# Designing a minibinder against a DUF433 protein

The target is a DUF433 domain-containing protein from Bryobacterales, and the sequence used here may be just one of its domains. The site spans short helices and loops near the N-terminus, a long helix bearing a tryptophan, and a C-terminal stretch that ends in a proline-rich tail.

Target sequence: MASEHVEQREGVYYLPGTRVSLDSIVYAFREGCSPESIREDFEGLTLARVYGAIAFYLDHQADIDAYLAQRKERWAELERQGTSASPDLQARLERARGSVPFPR

Starting minibinder, 92 residues: MEELFTPEDFEEMRRLALIQVERLFGAEPKSPEAGLRVFSRFILSQLGGQSPSLLREFRELNPQFRDLSDEEVVLVMYFLHPKKFIELLRRR

Modelled complex:
Amino acid sequence: MASEHVEQREGVYYLPGTRVSLDSIVYAFREGCSPESIREDFEGLTLARVYGAIAFYLDHQADIDAYLAQRKERWAELERQGTSASPDLQARLERARGSVPFPR
Amino acid sequence: MEELFTPEDFEEMRRLALIQVERLFGAEPKSPEAGLRVFSRFILSQLGGQSPSLLREFRELNPQFRDLSDEEVVLVMYFLHPKKFIELLRRR
């Protein structure tokens, strides 16, 4: 599906002419963020583009929700590949793991 | 109160989280603070909105973190035990 409010590159929806993914806008919208607040978080966004992305989401909500669910699987795969913390941070994380209980 | 993480450790955790935001979302946040909000929103959205009870429970178990922002608590939980944190997010 295509519109003037989104473009698809390599299976990912972006706001046209930007590197801002539709995912970013939708997750912020779901968290109750205003379009103005969303715009302030990203380089080069206009308010019109943010409203357009939200309108597109609301018009295709079931399809986009399914798309986002598949994208979460990709995030889980990227997390397994990891980003390498420095040796110092890794050491502090290892020490903290013995003393920082997690909720059940 | 024990100092488990330095300000430099938090700066590194923020930087690493921003890398994930860029890899997954292609986002260009205006600032490190904006990037952390984007990261936190994504993580917390996995619970269908918000889970203030999870962050509150974590702070109650760990009073040394009581003054951290919600975003900073998300960073700590994510980097300490990413698999366990993800499992907690899925169950809630």
């Amino acid at each position: 599906m295509a519109s003037e409010h989104v473009e698809q590159r390599e299976g990912v929806y972006y706001l046209p002419g930007t590197r801002v993914s539709l995912d970013s806008i939708v997750y912020a919208f779901r968290e109750g963020c205003s379009p103005e607040s969303i715009r302030e978080d990203f380089e080069g966004l206009t308010l019109a583009r943010v409203y357009g992305a939200i309108a597109f989401y609301l018009d295709h909500q079931a399809d986009i929700d399914a798309y986002l669910a598949q994208r979460k699987e990709r995030w889980a795969e990227l997390e397994r590949q990891g980003t390498s913390a420095s040796p110092d941070l890794q050491a502090r994380l290892e020490r903290a793991r013995g003393s920082v209980p997690f909720p059940r | 109160m024990e100092e488990l993480f330095t300000p430099e450790d938090f700066e590194e955790m923020r930087r690493l989280a921003l890398i994930q935001v860029e890899r997954l979302f292609g986002a260009e946040p205006k600032s490190p603070e904006a990037g952390l909000r984007v990261f936190s929103r994504f993580i917390l959205s996995q619970l269908g909105g918000q889970s203030p009870s999870l962050l509150r429970e974590f702070r109650e178990l760990n009073p040394q973190f009581r003054d951290l922002s919600d975003e900073e608590v998300v960073l700590v939980m994510y980097f300490l035990h990413p698999k366990k944190f993800i499992e907690l997010l899925r169950r809630r």

All structures and effects on binding described here are computed, not measured. Each step mutates the binder and is compared with the baseline, the best design so far. Mutations are carried forward only where stated.

## The acidic patch, the tryptophan and the tail

Q: In the binder's second helix, Arg37 forms a salt bridge with target Asp41. What does p.Arg37Met do?

A: It is predicted to diminish binding. Met37 finds no steady partner, probably because a neutral side chain cannot replace the charge pairing.

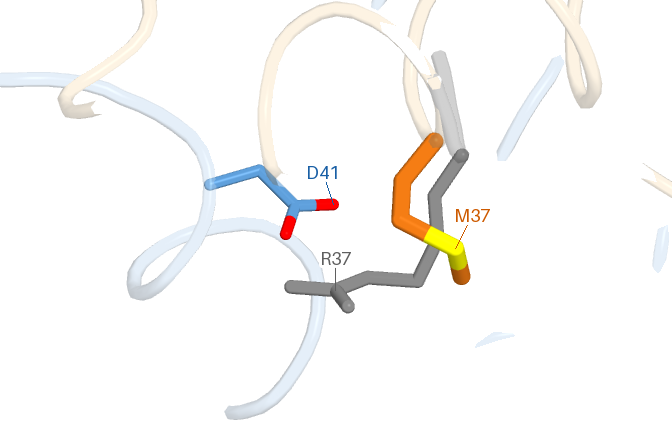
The mutation p.Arg37Met beside target Asp41, with the old side chain in gray, the new one in orange and the target in blue. Dashes in these pictures mark polar contacts in a single prediction; a bond that most other predictions lack is treated as absent in the text.

Q: How does p.Arg37Tyr/p.Phe65Ala fare, replacing the same arginine along with a loop phenylalanine that rests on target Val100?

A: This is a poorer predicted binder. It cannot be placed reliably on the target, so its contacts are unknown. Loss of the positive charge would fit both substitutions at position 37, though the alanine may contribute.

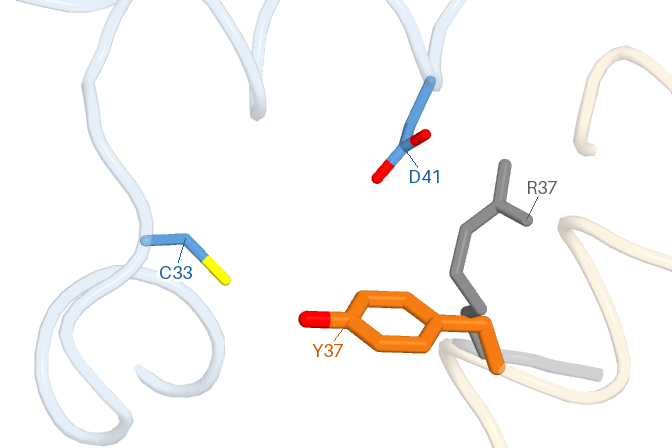
The mutation p.Arg37Tyr with target Cys33 and Asp41.

Q: Binder Ile43, also in the second helix, touches target Trp75. What follows from p.Ile43Val?

A: Predicted binding is about the same. Valine still reaches the tryptophan, suggesting that isoleucine's extra methyl group is dispensable.

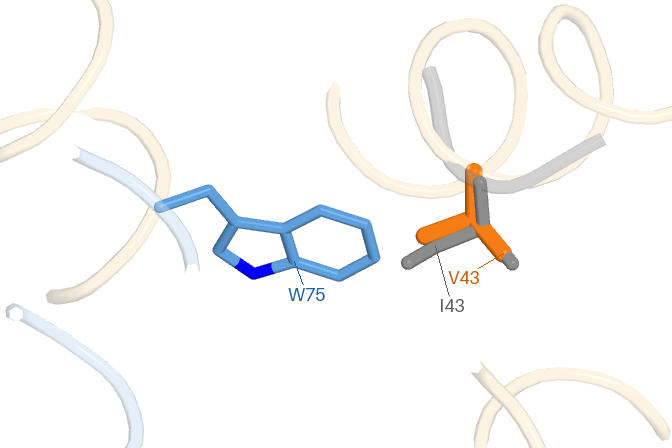
The mutation p.Ile43Val beside target Trp75.

Q: His81, in a binder loop, lies against target Arg97 and Phe102. What is the effect of p.His81Tyr?

A: It is predicted to boost binding and joins the baseline. Tyr81 keeps the contact with target Phe102 and hydrogen-bonds to the backbone of target Val100. The longer reach of its hydroxyl probably helps secure the tail.

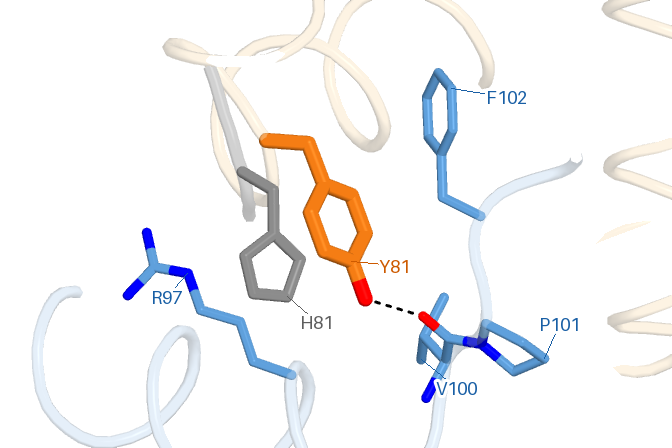
The mutation p.His81Tyr among target Arg97, Val100, Pro101 and Phe102.

## The long helix and neighboring loops

Q: In the binder's first helix, Leu24 touches target Trp75 and bonds through its backbone to target Arg71. In the second, Leu44 meets target Glu31, while Gln46 touches target Tyr27 and hydrogen-bonds to target Lys72. What does p.Leu24Pro/p.Leu44Phe/p.Gln46Lys produce?

A: A far poorer predicted binder, with no dependable bound arrangement. Proline may distort the helix, and lysine may repel target Lys72, but this step cannot separate the causes.

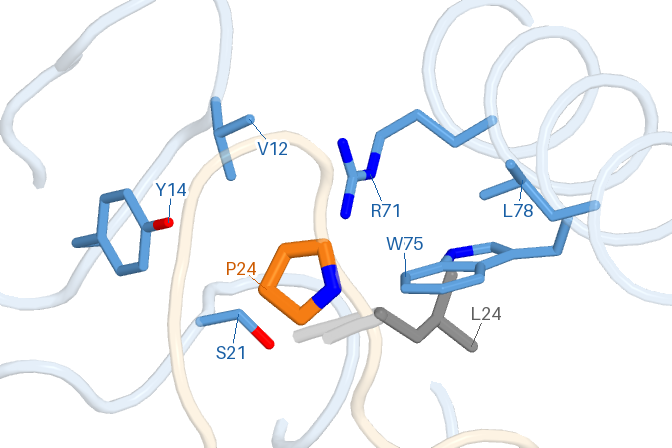
The mutation p.Leu24Pro with target residues including Arg71, Trp75 and Leu78.

Q: The binder's loop residue Pro29 only grazes target Asp41 and Phe42. How does p.Pro29Val compare?

A: Predicted binding hardly shifts. Val29 settles against target Phe42, and binder Glu28 gains a backbone hydrogen bond with target Glu43, yet these contacts bring no evident benefit.

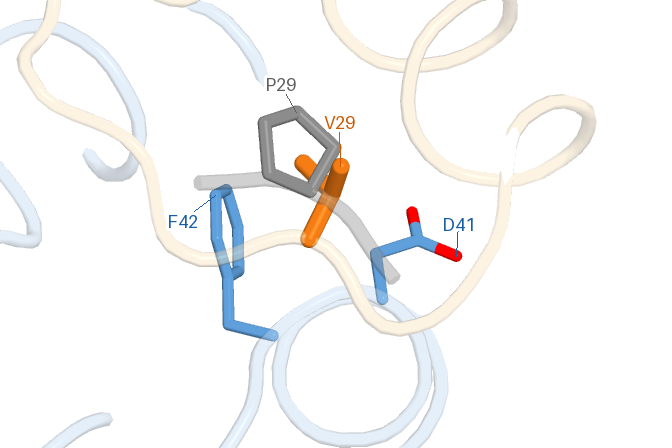
The mutation p.Pro29Val near target Asp41 and Phe42.

Q: Binder Leu24 and Leu89, the latter in the fifth helix, both touch target Trp75. What happens with p.Leu24Phe/p.Leu89Ile?

A: The pair gives a better predicted binder, which becomes the baseline. Phe24 contacts target Arg71, Arg74, Trp75 and Leu78, while Ile89 meets target Lys72 and Trp75. Broader nonpolar coverage of the long helix is a plausible reason, although neither mutation is tested alone.

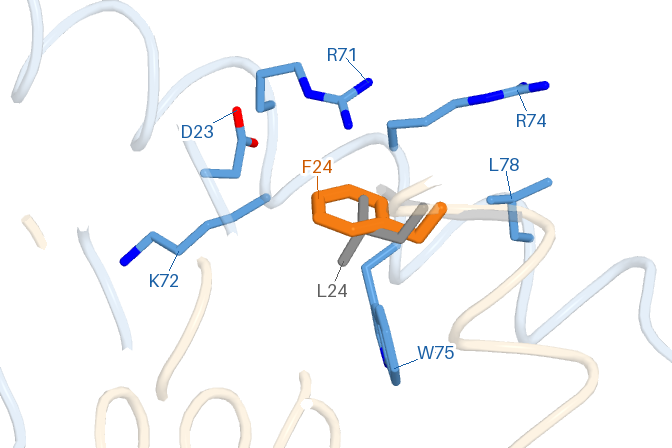
The mutation p.Leu24Phe with target residues including Arg71, Arg74, Trp75 and Leu78.

Q: On this baseline, binder Pro29 still just brushes target Asp41 and Phe42. What does p.Pro29Val do here?

A: Again, predicted binding is essentially unchanged. The same side-chain contact and backbone bond appear, perhaps offset by the loss of proline's rigidity.

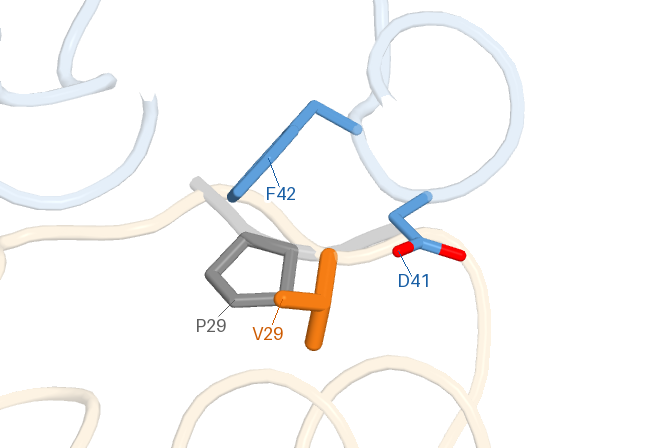
The mutation p.Pro29Val alongside target Asp41 and Phe42.

Q: Binder Ile19, in the first helix, has no steady target partner, whereas Phe24 covers the long helix and Tyr81 holds the tail. What comes of p.Ile19Met/p.Phe24Asp/p.Tyr81Asp?

A: The combination is predicted to diminish binding greatly. Asp24 no longer reaches target Trp75 or Leu78, Asp81 lacks the bond to target Val100, and Met19 merely skims target Gln81. Short, charged side chains seem ill suited to surfaces that the rings cover, though the blame cannot be divided.

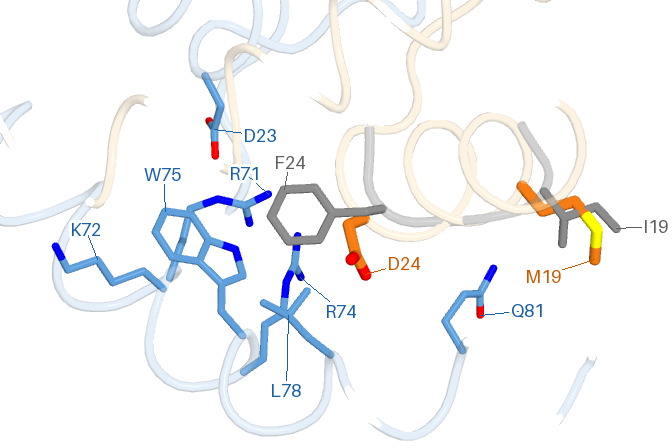
The mutations p.Ile19Met/p.Phe24Asp with target residues including Arg71, Arg74, Trp75 and Gln81.

## Polar contacts and the C-terminal stretch

Q: Binder Phe5, in a loop, touches target Leu89, Arg92, Leu93 and Ala96. Ser45, in the second helix, meets target Tyr27 and Glu31, and Leu80, in the fourth, lies against target Leu93, Ala96 and Val100. How does p.Phe5Gln/p.Ser45Asn/p.Leu80Ser fare?

A: It is predicted to boost binding, and all three mutations enter the baseline. Asn45 adds side-chain hydrogen bonds to target Arg30 and Glu31. Gln5 has no stable contact, and Ser80 retains only its backbone bond to target Arg97. The new polar bonds may outweigh the lost packing, but their contribution is not isolated.

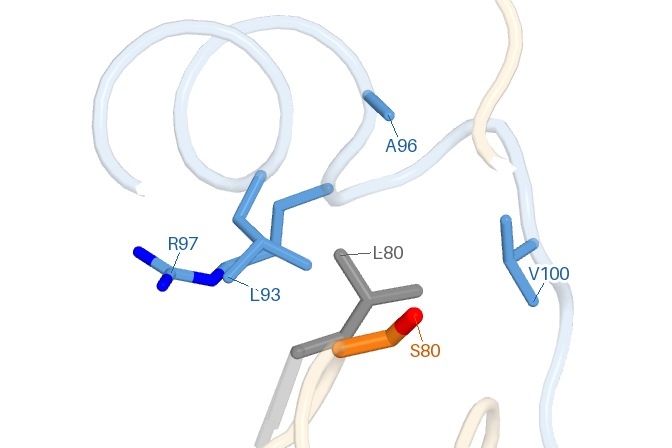
The mutation p.Leu80Ser near target Leu93, Ala96, Arg97 and Val100.

Q: Binder Gln46 hydrogen-bonds to target Lys72. What is the effect of p.Gln46Asp?

A: The result is a far poorer predicted binder. Asp46 forms a salt bridge with that lysine, but binder Asn45 loses its backbone bond to target Glu31, and binder Tyr81 its bond to target Val100. The shorter side chain may gain its charge pair at the cost of the wider fit.

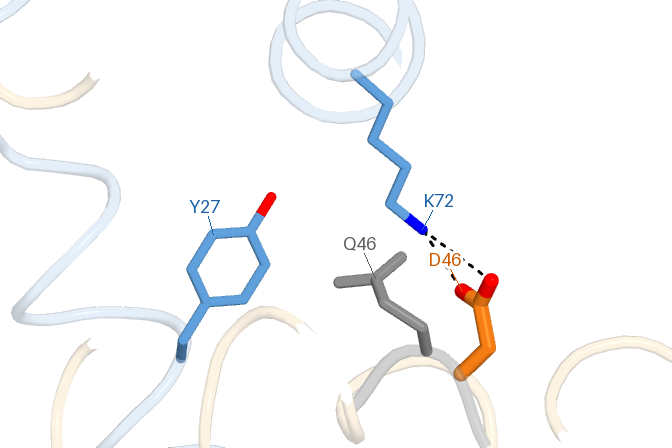
The mutation p.Gln46Asp with target Tyr27 and Lys72.

Q: Binder Gln5 lacks a steady partner, loop residue Glu28 grazes target Arg19 and Glu43, and Phe85, in the fifth helix, touches target Phe102. What does p.Gln5Phe/p.Glu28Asp/p.Phe85Met do?

A: It leaves predicted binding about level. Phe5 recovers its earlier contacts, Asp28 bonds to the backbone of target Val20, and Met85 still meets target Phe102. Either these positions are tolerant or the effects cancel.

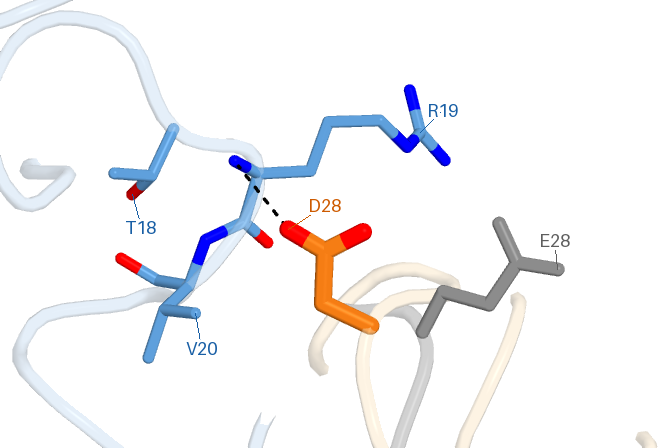
The mutation p.Glu28Asp beside target Thr18, Arg19 and Val20.

Q: Tyr78, in the binder's fourth helix, both touches and hydrogen-bonds to target Trp75 and Glu79. How does p.Tyr78Phe compare?

A: Removing the hydroxyl is predicted to diminish binding. The ring still touches both residues, so the missing hydrogen bonds are the likely cause.

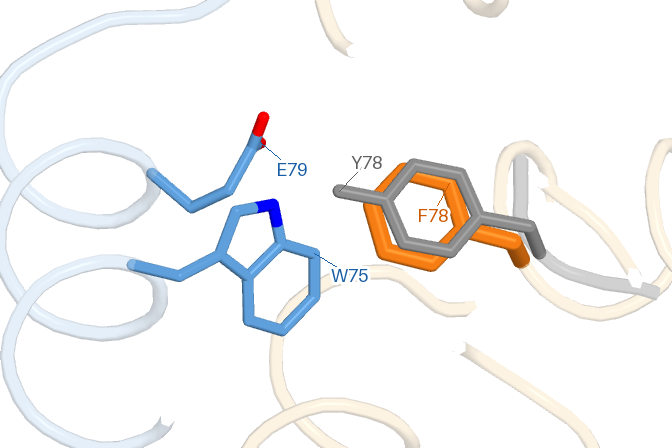
The mutation p.Tyr78Phe with target Trp75 and Glu79.

Q: Near the binder's N-terminus, Glu2 brushes target Arg92 and Arg95. Glu12, in the first helix, touches target Leu89 and bonds to both the side chain and backbone of target Ser86. What follows from p.Glu2Gln/p.Glu12Tyr?

A: This step yields a much poorer predicted binder. Tyr12 bonds to target Asp88 and Arg92 instead, while Gln2 skims target Ser99. Several other first-helix contacts disappear, suggesting that the carboxylate's hold on the serine helps position that helix, though the two mutations are not separated.

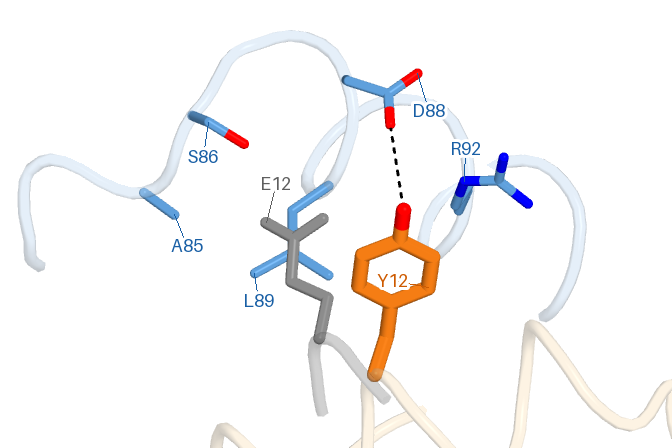
The mutation p.Glu12Tyr among target Ala85, Ser86, Asp88, Leu89 and Arg92.

Q: Binder Gln46 bonds to target Lys72, and the backbone of binder Ser80 to target Arg97. What happens with p.Gln46Asp/p.Ser80Leu?

A: Together they are predicted to diminish binding. Asp46 again forms its salt bridge as binder Asn45 loses its bonds to target Glu31, while Leu80 regains its nonpolar contacts. The setback is smaller than with Asp46 alone, so leucine may partly compensate, which cautions against crediting Ser80 for the earlier gain.

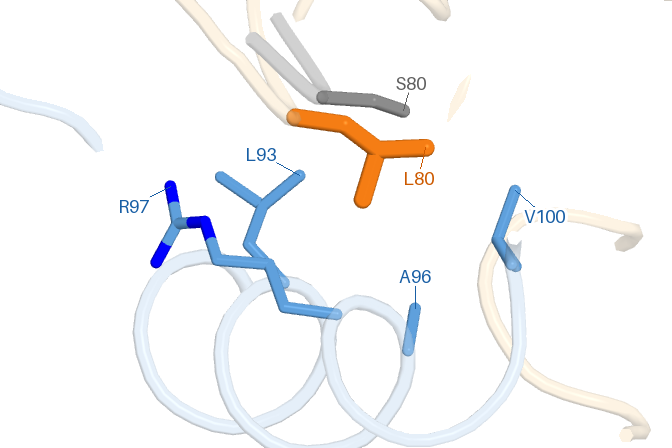
The mutation p.Ser80Leu near target Leu93, Ala96, Arg97 and Val100.

## The rim and the aromatic center

Q: In one binder loop, Gln64 has no steady target contact and Phe65 touches target Val100. What does p.Gln64Ile/p.Phe65Leu produce?

A: A comparable predicted binder. Neither new residue holds a contact with the target, which suggests that this ring's packing matters little.

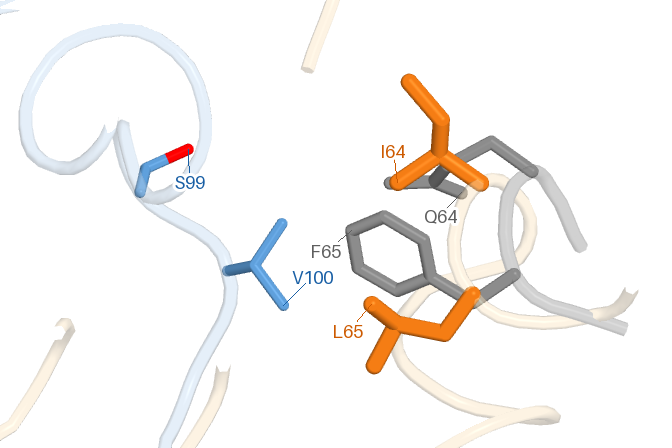
The mutations p.Gln64Ile/p.Phe65Leu near target Ser99 and Val100.

Q: Phe39, in the binder's second helix, rests against target Trp75. What is the effect of p.Phe39Val?

A: The mutation is predicted to diminish binding. Val39 still touches the tryptophan, but binder Phe85 shifts from target Phe102 to Trp75, and binder Phe25 leaves target Tyr27. The larger ring probably supports the surrounding aromatic packing.

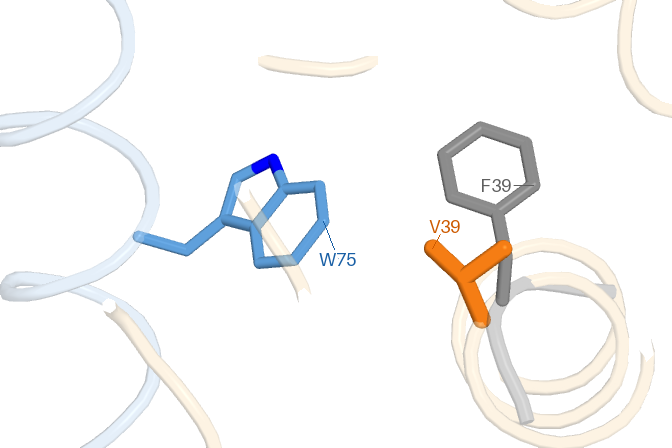
The mutation p.Phe39Val beside target Trp75.

Q: Binder Ala27, in a loop, grazes target Arg19. Leu47, in the second helix, brushes target Phe102, which binder Phe85 contacts more fully. How does p.Ala27Ser/p.Leu47Ile/p.Phe85Tyr fare?

A: It is a poorer predicted binder. Ser27 gains hydrogen bonds to target Ser21 and Ser24, but neither Ile47 nor Tyr85 keeps a steady target contact. Altered packing around the tail may outweigh the new bonds, although no single mutation can be blamed.

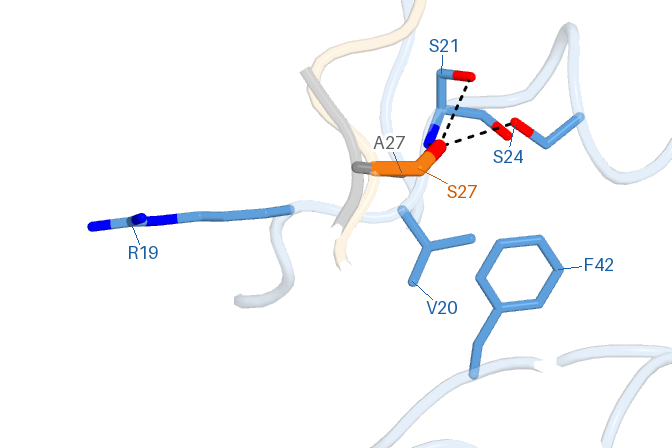
The mutation p.Ala27Ser among target Arg19, Val20, Ser21, Ser24 and Phe42.

Q: Gly26, in the same binder loop, has no stable contact with the target. What does p.Gly26Asp do?

A: It is predicted to diminish binding. Asp26 gains a salt bridge with target Arg19 and a hydrogen bond to target Tyr14, while binder Phe24 loses touch with target Lys72. The contacts do not readily explain the result; the loop may need glycine's backbone freedom.

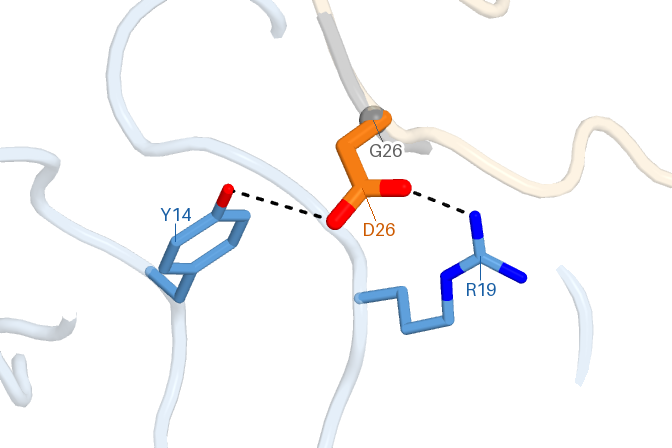
The mutation p.Gly26Asp with target Tyr14 and Arg19.

## The whole interface

The best design carries p.Phe5Gln/p.Leu24Phe/p.Ser45Asn/p.Leu80Ser/p.His81Tyr/p.Leu89Ile. It is a far better predicted binder than the starting design, and its interface is modelled with confidence.

Final sequence: MEELQTPEDFEEMRRLALIQVERFFGAEPKSPEAGLRVFSRFILNQLGGQSPSLLREFRELNPQFRDLSDEEVVLVMYFSYPKKFIELIRRR

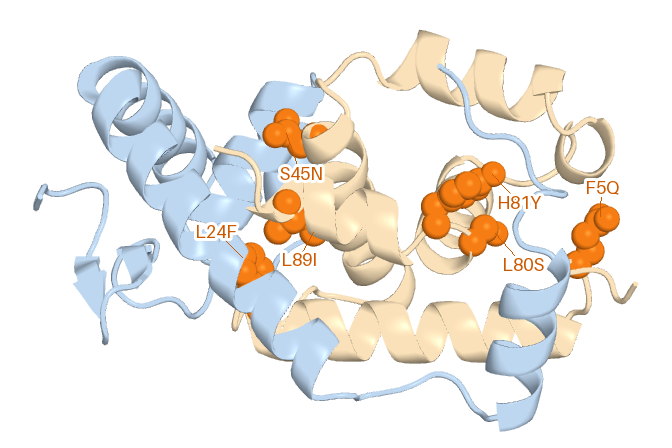
The final complex, with the target in pale blue, the binder in pale orange and the mutated side chains as orange spheres.

The predictions favor bulky nonpolar side chains around target Trp75: binder Phe39, along with Phe24 and Ile89, which are supported as a pair. They also favor tyrosines at binder positions 78 and 81, where a ring can pack while its hydroxyl bonds to the long helix or the tail.

Among polar contacts, they favor binder Arg37 opposite target Asp41 and neutral Gln46 opposite target Lys72. Combined mutations give less direct support to binder Glu12 at target Ser86 and binder Asn45 at target Arg30 and Glu31. Binder positions 29, 43, 64 and 65 appear to tolerate some change.

The predictions argue against removing the charge at binder position 37, shrinking 39 to valine, or placing aspartate at 26 or 46. Proline at 24 and aspartate at 24 or 81 are also suspect. A new salt bridge is not enough by itself: this target appears to prefer additions that preserve the surrounding fit.